Side-chain chemistry of a minibinder against a winged helix-turn-helix protein

A surface that mixes hydrophobic, aromatic and charged side chains poses a double problem: a binder must cover the nonpolar groups without cutting the polar ones off from hydrogen-bonding partners. The site studied here, on a winged helix-turn-helix domain-containing protein from Terriglobia, was such a surface.

Target sequence: MSEEKRNWREDLKIFRERLGGLTEAKKALAKDQRDTTKAIQEALKEGPRTVPEISSLTKIPTQKVLWYIMAMKRYNKVAEAGQAGDYYRYQWKEASS

Starting minibinder, 63 residues: SSEEELLAKLDRLIKQVIERNPEYRSGFEDMKKIEPNPKKARIIFLLMIGFNYEEIAEEVKKQ

This is the structural model for those sequences.
């Protein structure tokens, strides 16, 4: 009887710790997503840019930048705006009415 | 070799994807410049546009 109650309290403590850890991981991922999106948007505010140019301005690796650019294209936030050398330029699309 | 065969299958799959979704062409061309390993560039491109590893494997088998 008392050992079951003691074990139950310990199980509950372990469960709470796991939930807290998962919540913090989800918060960190969401923050990184928002920070990355904001940085790329800021890099595009003054005109169209290539992935390496955005990467240089934001300090985000080129592959990650391209990943976000393609997602933003899919949701119609970014469009192609010509080429510069071997790379495409991308521009931020203004909010549509 | 089996590596060359896989690369050809990836190319056929990607050609089909871009034919249906021309807006992805710039991403593929940019990825090939960013990632020098040709197999890796193709796999990363497919992951980037929404495929997972299981879907890539299944679609490659069809090629």
């Amino acid at each position: 009887m008392s050992e079951e109650k003691r074990n139950w309290r310990e199980d509950l403590k372990i469960f709470r710790e796991r939930l807290g850890g998962l919540t913090e991981a989800k918060k960190a991922l969401a923050k990184d997503q928002r920070d990355t999106t904001k940085a790329i948007q800021e890099a595009l505010k003054e005109g169209p840019r290539t992935v390496p140019e955005i990467s240089s301005l934001t300090k985000i690796p080129t592959q990650k930048v391209l990943w976000y650019i393609m997602a933003m294209k899919r949701y119609n936030k970014v469009a192609e705006a010509g080429q510069a050398g071997d790379y495409y330029r991308y521009q931020w699309k203004e909010a549509s009415s | 070799s089996s590596e060359e065969e896989l690369l050809a299958k990836l190319d056929r799959l990607i050609k089909q994807v871009i034919e249906r979704n021309p807006e992805y062409r710039s991403g593929f061309e940019d990825m090939k410049k960013i990632e020098p390993n040709p197999k890796k560039a193709r796999i990363i491109f497919l992951l980037m546009i929404g495929f997972n590893y299981e879907e890539i494997a299944e679609e490659v088998k069809k090629q």

All structures, and all gains, losses and neutral effects, were computational estimates and not measurements.

At the start, the binder's second helix lay against target Leu66, Lys73 and strand residues including Glu80, Tyr87, Tyr88 and Tyr90, while its third helix met target Trp67 and Met70. Each variant was made from, and compared with, the best design so far, called the baseline. Replaced residues always belonged to the binder.

The first variant changed glutamate 23 to aspartate, leucine 47 to methionine and isoleucine 49 to lysine. The Glu23 backbone, in the second helix, had hydrogen-bonded to target Lys73; in the third, Leu47 had rested on target Trp67 and Ile49 had grazed Met70 and Arg74. Together these replacements sharply lowered predicted affinity. No reliable binding arrangement emerged, and none of the three could be singled out.

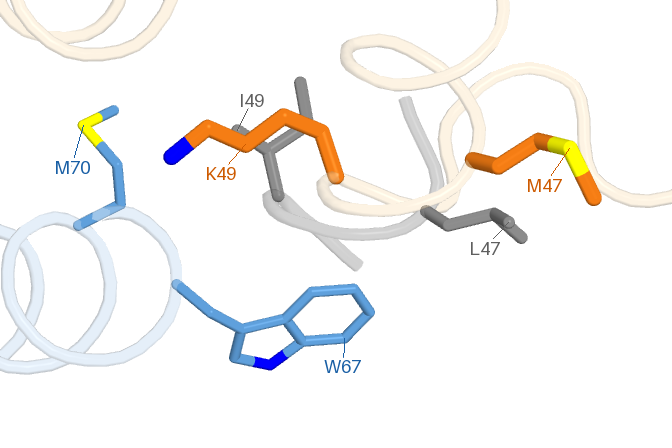
Leucine 47 to methionine and isoleucine 49 to lysine are overlaid on the baseline pose near Trp67 and Met70, with old side chains gray, new ones orange and target residues blue. Throughout, dashed lines are the polar contacts of just the one model drawn; the description keeps to bonds found in a majority of the models.

Glutamate 23 to glutamine, serine 26 to alanine and methionine 48 to tryptophan were next built into the baseline. Ser26, in the second helix, had hydrogen-bonded to target Lys73, Glu80 and Tyr90, and Met48, in the third, had covered target Leu66, Trp67 and Met70. This was predicted to be much the weaker binder. Its placement was uncertain, but losing the hydroxyl and adding a bulky indole were both plausible causes.

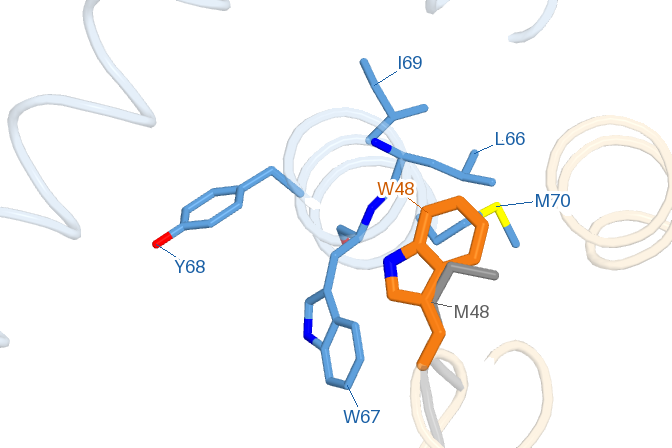
Methionine 48 to tryptophan is overlaid on the baseline pose near target Leu66, Trp67 and Met70.

Glycine 27 to threonine was paired with isoleucine 34 to tyrosine in the second helix. Gly27 had brushed target Leu66, Met70 and Tyr90, while Ile34 had lain against target Thr62 and Leu66. The variant was predicted to bind far worse. It could not be positioned reliably, perhaps because one or both larger residues held the helix away from the target.

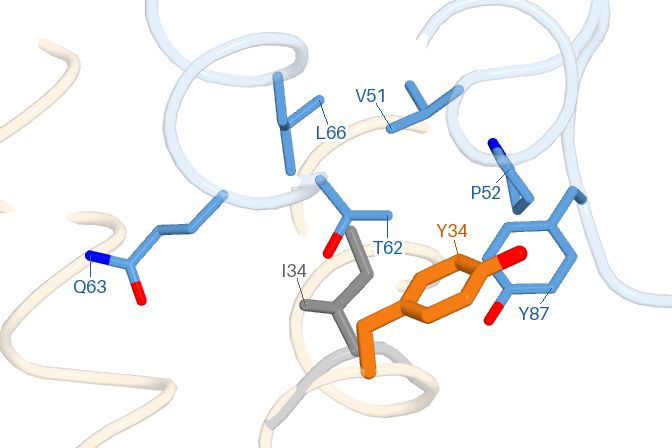
Isoleucine 34 to tyrosine is overlaid on the baseline pose near target Thr62, Leu66 and Tyr87.

Aspartate 30 to tyrosine altered a second-helix residue that had touched target Leu66, Tyr87 and Tyr88 and hydrogen-bonded to Tyr90 and the Tyr88 backbone. What it produced was much weaker predicted binding. The new contacts were unresolved, but a large ring probably could not reproduce the bonds of a short carboxylate in the same space.

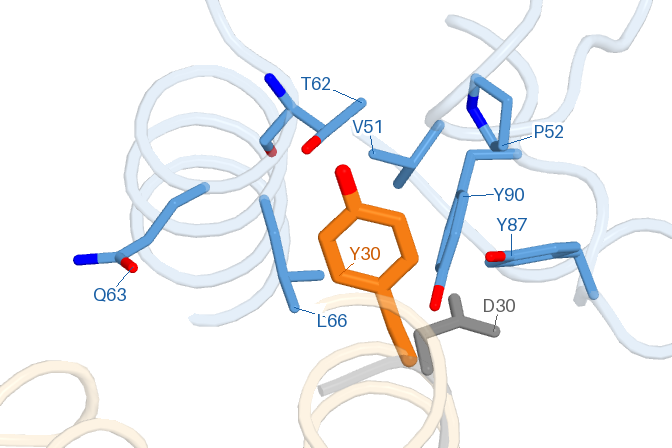
Aspartate 30 to tyrosine is overlaid on the baseline pose near target Leu66, Tyr87 and Tyr90.

Isoleucine 44 to leucine moved a methyl branch on a third-helix residue that had only skimmed target Gln63 and Trp67. This left predicted affinity about unchanged, and the baseline was kept. Leucine made the same light contacts, suggesting that this peripheral position did not distinguish the isomers.

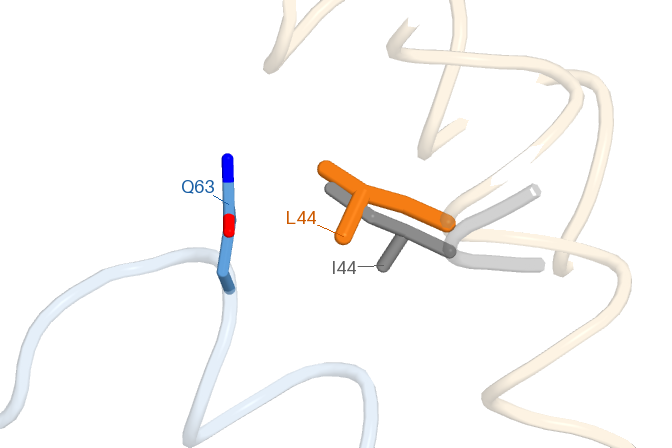
Isoleucine 44 to leucine is shown beside target Gln63.

Serine 26 to arginine and glutamate 29 to tyrosine were introduced together. Ser26 had bonded to target Lys73, Glu80 and Tyr90, and Glu29, a turn along, had leaned on target Tyr88. The result was a far weaker binder in the prediction. No dependable complex was obtained; arginine may have been too long for the serine's niche, although the tyrosine could also have contributed.

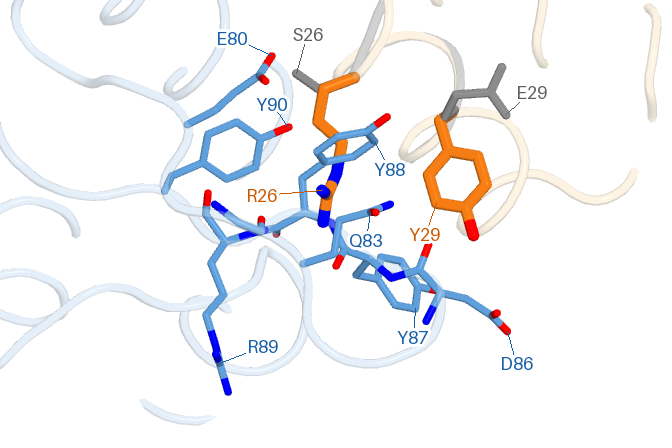
Serine 26 to arginine and glutamate 29 to tyrosine are overlaid on the baseline pose near target Glu80, Tyr88 and Tyr90.

Tyrosine 24 to isoleucine and lysine 33 to alanine affected opposite ends of the second helix, where Tyr24 had contacted target Met70 and Lys33 had lain along target Asp86 and Tyr87. This variant was expected to bind worse. Its position was unclear, though either smaller side chain could have given up useful packing.

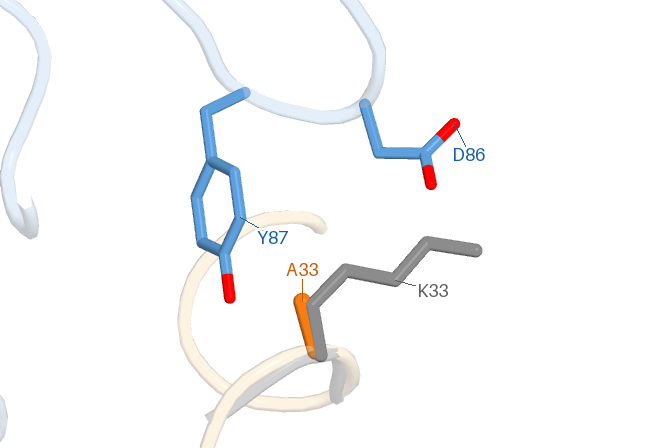
Lysine 33 to alanine is overlaid on the baseline pose near target Asp86 and Tyr87.

Another variant combined glutamate 23 to asparagine, tyrosine 24 to aspartate and isoleucine 34 to tryptophan. The original residues had met target Lys73, Met70, and Thr62 with Leu66, respectively. The combination produced much weaker computed binding. Without a trustworthy structure, a charge beside Met70 and crowding beside Leu66 remained only possible explanations.

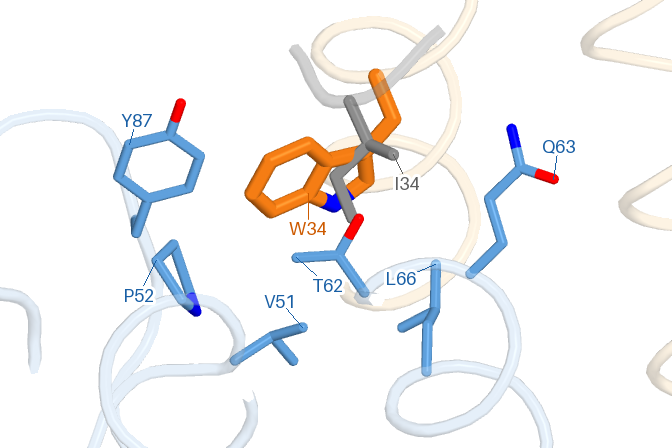
Isoleucine 34 to tryptophan is shown with target Thr62, Leu66 and Tyr87.

Tyrosine 24 to leucine, serine 26 to threonine and aspartate 30 to glutamate followed. Tyr24 had rested on target Met70, while Ser26 and Asp30 had shared target Tyr90 as a hydrogen-bond partner. The effect on this binder was a steep fall in predicted affinity. No clear binding mode remained. Threonine and glutamate preserved the hydroxyl and carboxylate, so exact geometry may have mattered, though the leucine's part was not isolated.

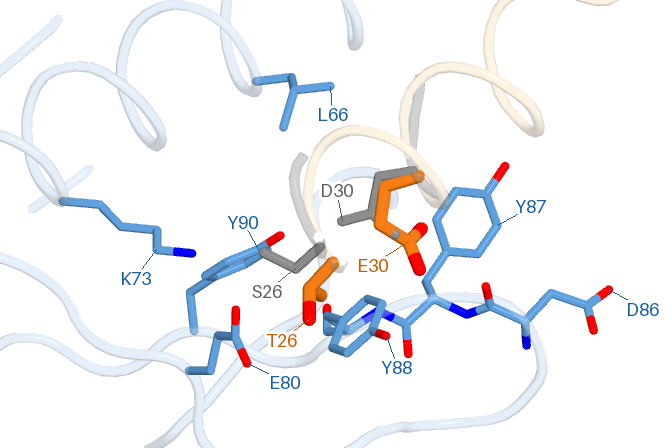
Aspartate 30 to glutamate and serine 26 to threonine are overlaid on the baseline pose near target Lys73, Glu80, Tyr88 and Tyr90.

The baseline then received tyrosine 24 to isoleucine, glutamate 29 to isoleucine and isoleucine 44 to tyrosine. On the target, Tyr24 had touched Met70, Glu29 had touched Tyr88, and Ile44 had grazed Gln63 and Trp67. The variant was modelled as the weaker binder. Its contacts could not be assigned, but two added beta-branched residues might have made the second helix less stable.

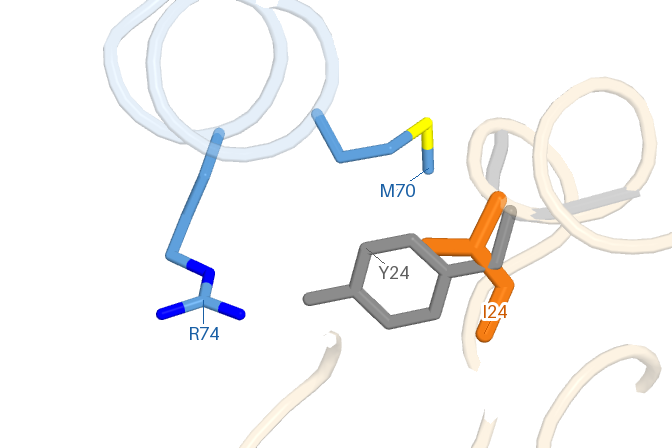
Tyrosine 24 to isoleucine is shown with target Met70 and Arg74.

Glutamate 29 to lysine reversed the charge of the side chain lying against target Tyr88. The variant was predicted to bind worse. It had no well-defined placement, and the original contact did not explain the loss, although a less favorable charge balance was possible.

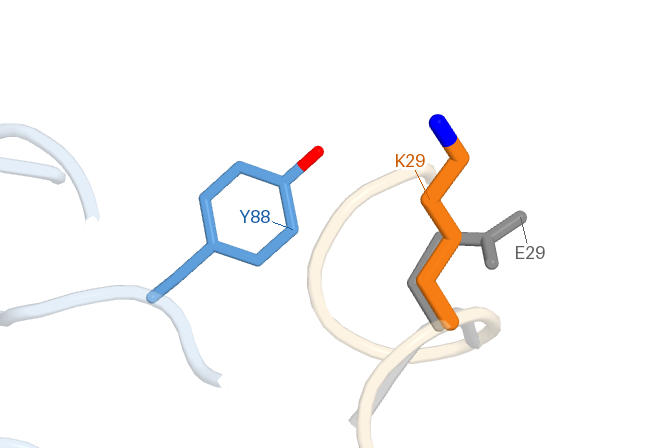
Glutamate 29 to lysine is overlaid on the baseline pose near target Tyr88.

Serine 2 to glutamate came with aspartate 30 to glutamate and isoleucine 44 to phenylalanine. Ser2, in the first helix, had lacked a steady target contact; Asp30 had bonded to target Tyr88 and Tyr90, and Ile44 had skimmed Gln63 and Trp67. What resulted was far weaker predicted binding. The complex was uncertain, but a second loss involving Glu30 suggested, without proving, that its extra methylene misplaced the carboxylate.

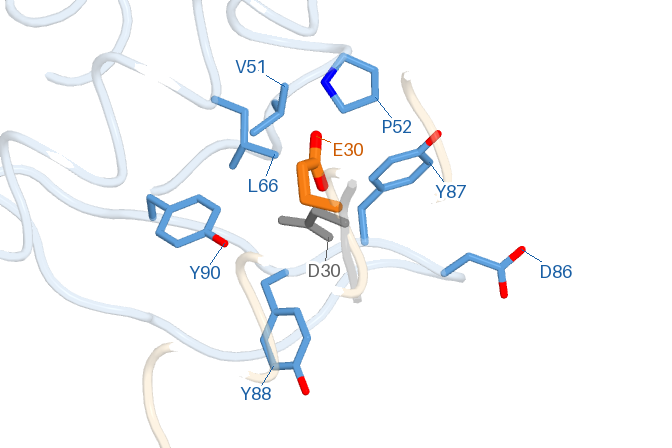
Aspartate 30 to glutamate is overlaid on the baseline pose near target Leu66, Tyr88 and Tyr90.

Isoleucine 34 to aspartate and isoleucine 49 to tyrosine altered a contact with target Thr62 and Leu66 and a fainter one with Met70 and Arg74. The pair greatly lowered computed affinity. No credible arrangement was found; the cost of burying a carboxylate against Leu66 was one likely contributor.

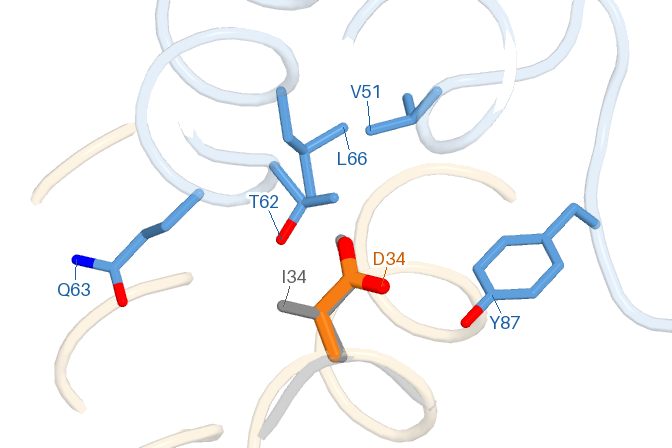
Isoleucine 34 to aspartate is overlaid on the baseline pose near target Val51, Thr62 and Leu66.

Glutamate 23 to asparagine and leucine 47 to asparagine were built into the baseline, still the starting design. Glu23 had bonded through its backbone to target Lys73, and Leu47 had pressed against target Trp67. This was predicted to be much the stronger binder, and it became the baseline. Asn23 kept the backbone bond, while Asn47 only brushed Trp67. These contacts did not explain the gain, and neither replacement could be credited alone.

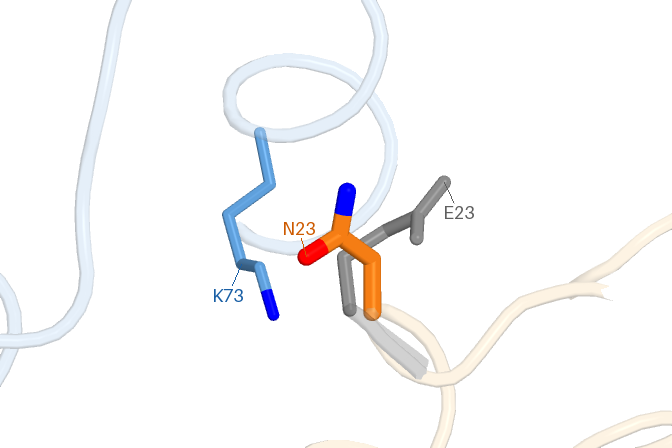
Glutamate 23 to asparagine is shown beside target Lys73.

Lysine 33 to glutamine came next. In the new baseline, Lys33 had lain against target Asp86 and Tyr87, with a salt bridge to the former and a hydrogen bond from its own backbone to the latter. The variant was predicted to bind better and was carried forward. Gln33 retained the packing without either polar interaction. The contacts gave no clear reason, though a neutral amide may have cost less to withdraw from water.

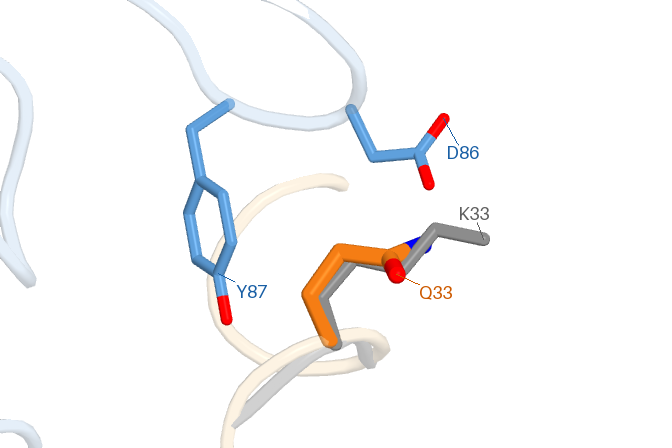
Lysine 33 to glutamine is shown with target Asp86 and Tyr87.

Asparagine 21 to glutamate placed a charge in the loop before the second helix, where Asn21 had made no consistent target contact. It produced much weaker predicted binding and was not kept. Glu21 found no steady partner either, so the contacts left the loss unexplained.

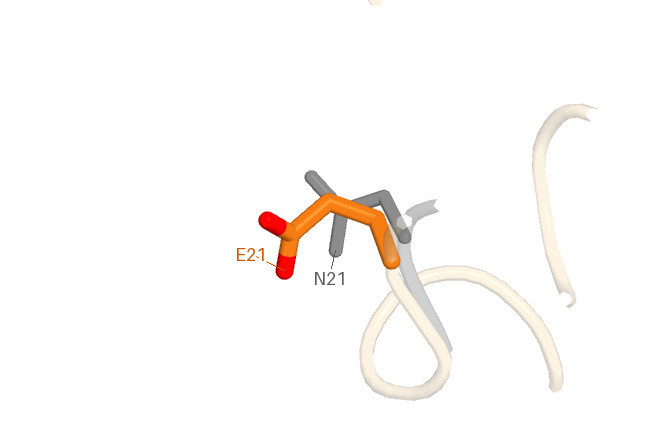
Asparagine 21 to glutamate is shown with no target residue near enough to draw.

Serine 26 to methionine exchanged the hydroxyl that had bonded to target Lys73, Glu80 and Tyr90 for a longer, nonpolar chain. This sharply reduced predicted affinity, and the baseline stood. The binder could not be placed with confidence. As with the variants carrying alanine, arginine or threonine here, the result fitted a need for both a hydroxyl and very little bulk.

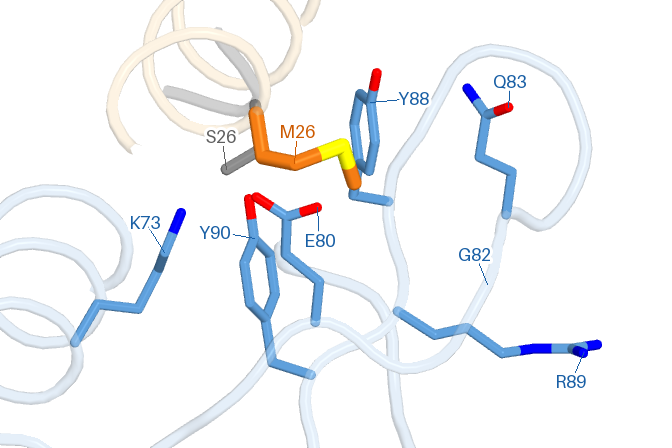
Serine 26 to methionine is overlaid on the baseline pose near target Lys73, Glu80 and Tyr90.

Asparagine 21 to glutamate, tyrosine 24 to methionine and methionine 31 to glutamine were built into the baseline together. Asn21 had lacked a steady partner, Tyr24 by now only grazed target Met70, and Met31, in the second helix, had contacted target Gln63 and Leu66. The variant was the stronger binder in the prediction, and all three replacements were kept. Glu21 formed a salt bridge with target Arg74, Met24 lay across Met70, Lys73 and Arg74, and Gln31 hydrogen-bonded to Gln63 while still touching Leu66. Binder Asn23 also gained a hydrogen bond to the target Lys73 backbone, and the binder's Ile49 backbone gained one to Arg74. Since Glu21 alone had been unfavorable, its salt bridge probably depended on one or both accompanying replacements.

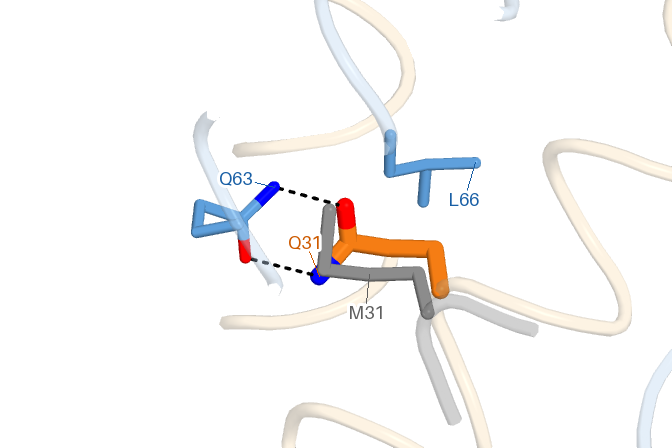
Methionine 31 to glutamine is shown with target Gln63 and Leu66.

This variant was the best overall, with a confidently modelled interface and far better predicted binding than the start. It carried the new residues Glu21, Asn23, Met24, Gln31, Gln33 and Asn47.

Final sequence: SSEEELLAKLDRLIKQVIEREPNMRSGFEDQKQIEPNPKKARIIFLNMIGFNYEEIAEEVKKQ

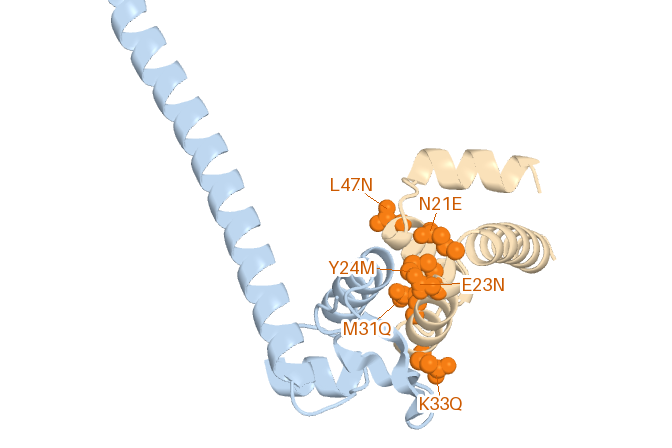
The final complex is shown with the target pale blue, the binder pale orange and side chains that differ from the start as orange spheres.

The predictions favored an interface centered on two short polar residues: Ser26, bonded to target Lys73, Glu80 and Tyr90, and Asp30, bonded to Tyr90 and the Tyr88 backbone. Beside them, the moderately sized hydrophobic residues Ile34 and Met48 covered target Thr62, Leu66, Trp67 and Met70, although neither was varied alone. Glutamate was preferred to lysine at binder position 29, and glutamine to lysine at 33. Asn23 and Asn47 were favored as a pair, and Glu21, Met24 and Gln31 as a group that supplied an acid for target Arg74, a flexible nonpolar chain over Met70 and an amide for Gln63. The predictions argued against enlarging binder positions 26 or 30, against introducing Glu21 by itself and, less directly, against added bulk at 27 or 48 and an aromatic or acidic side chain at 34.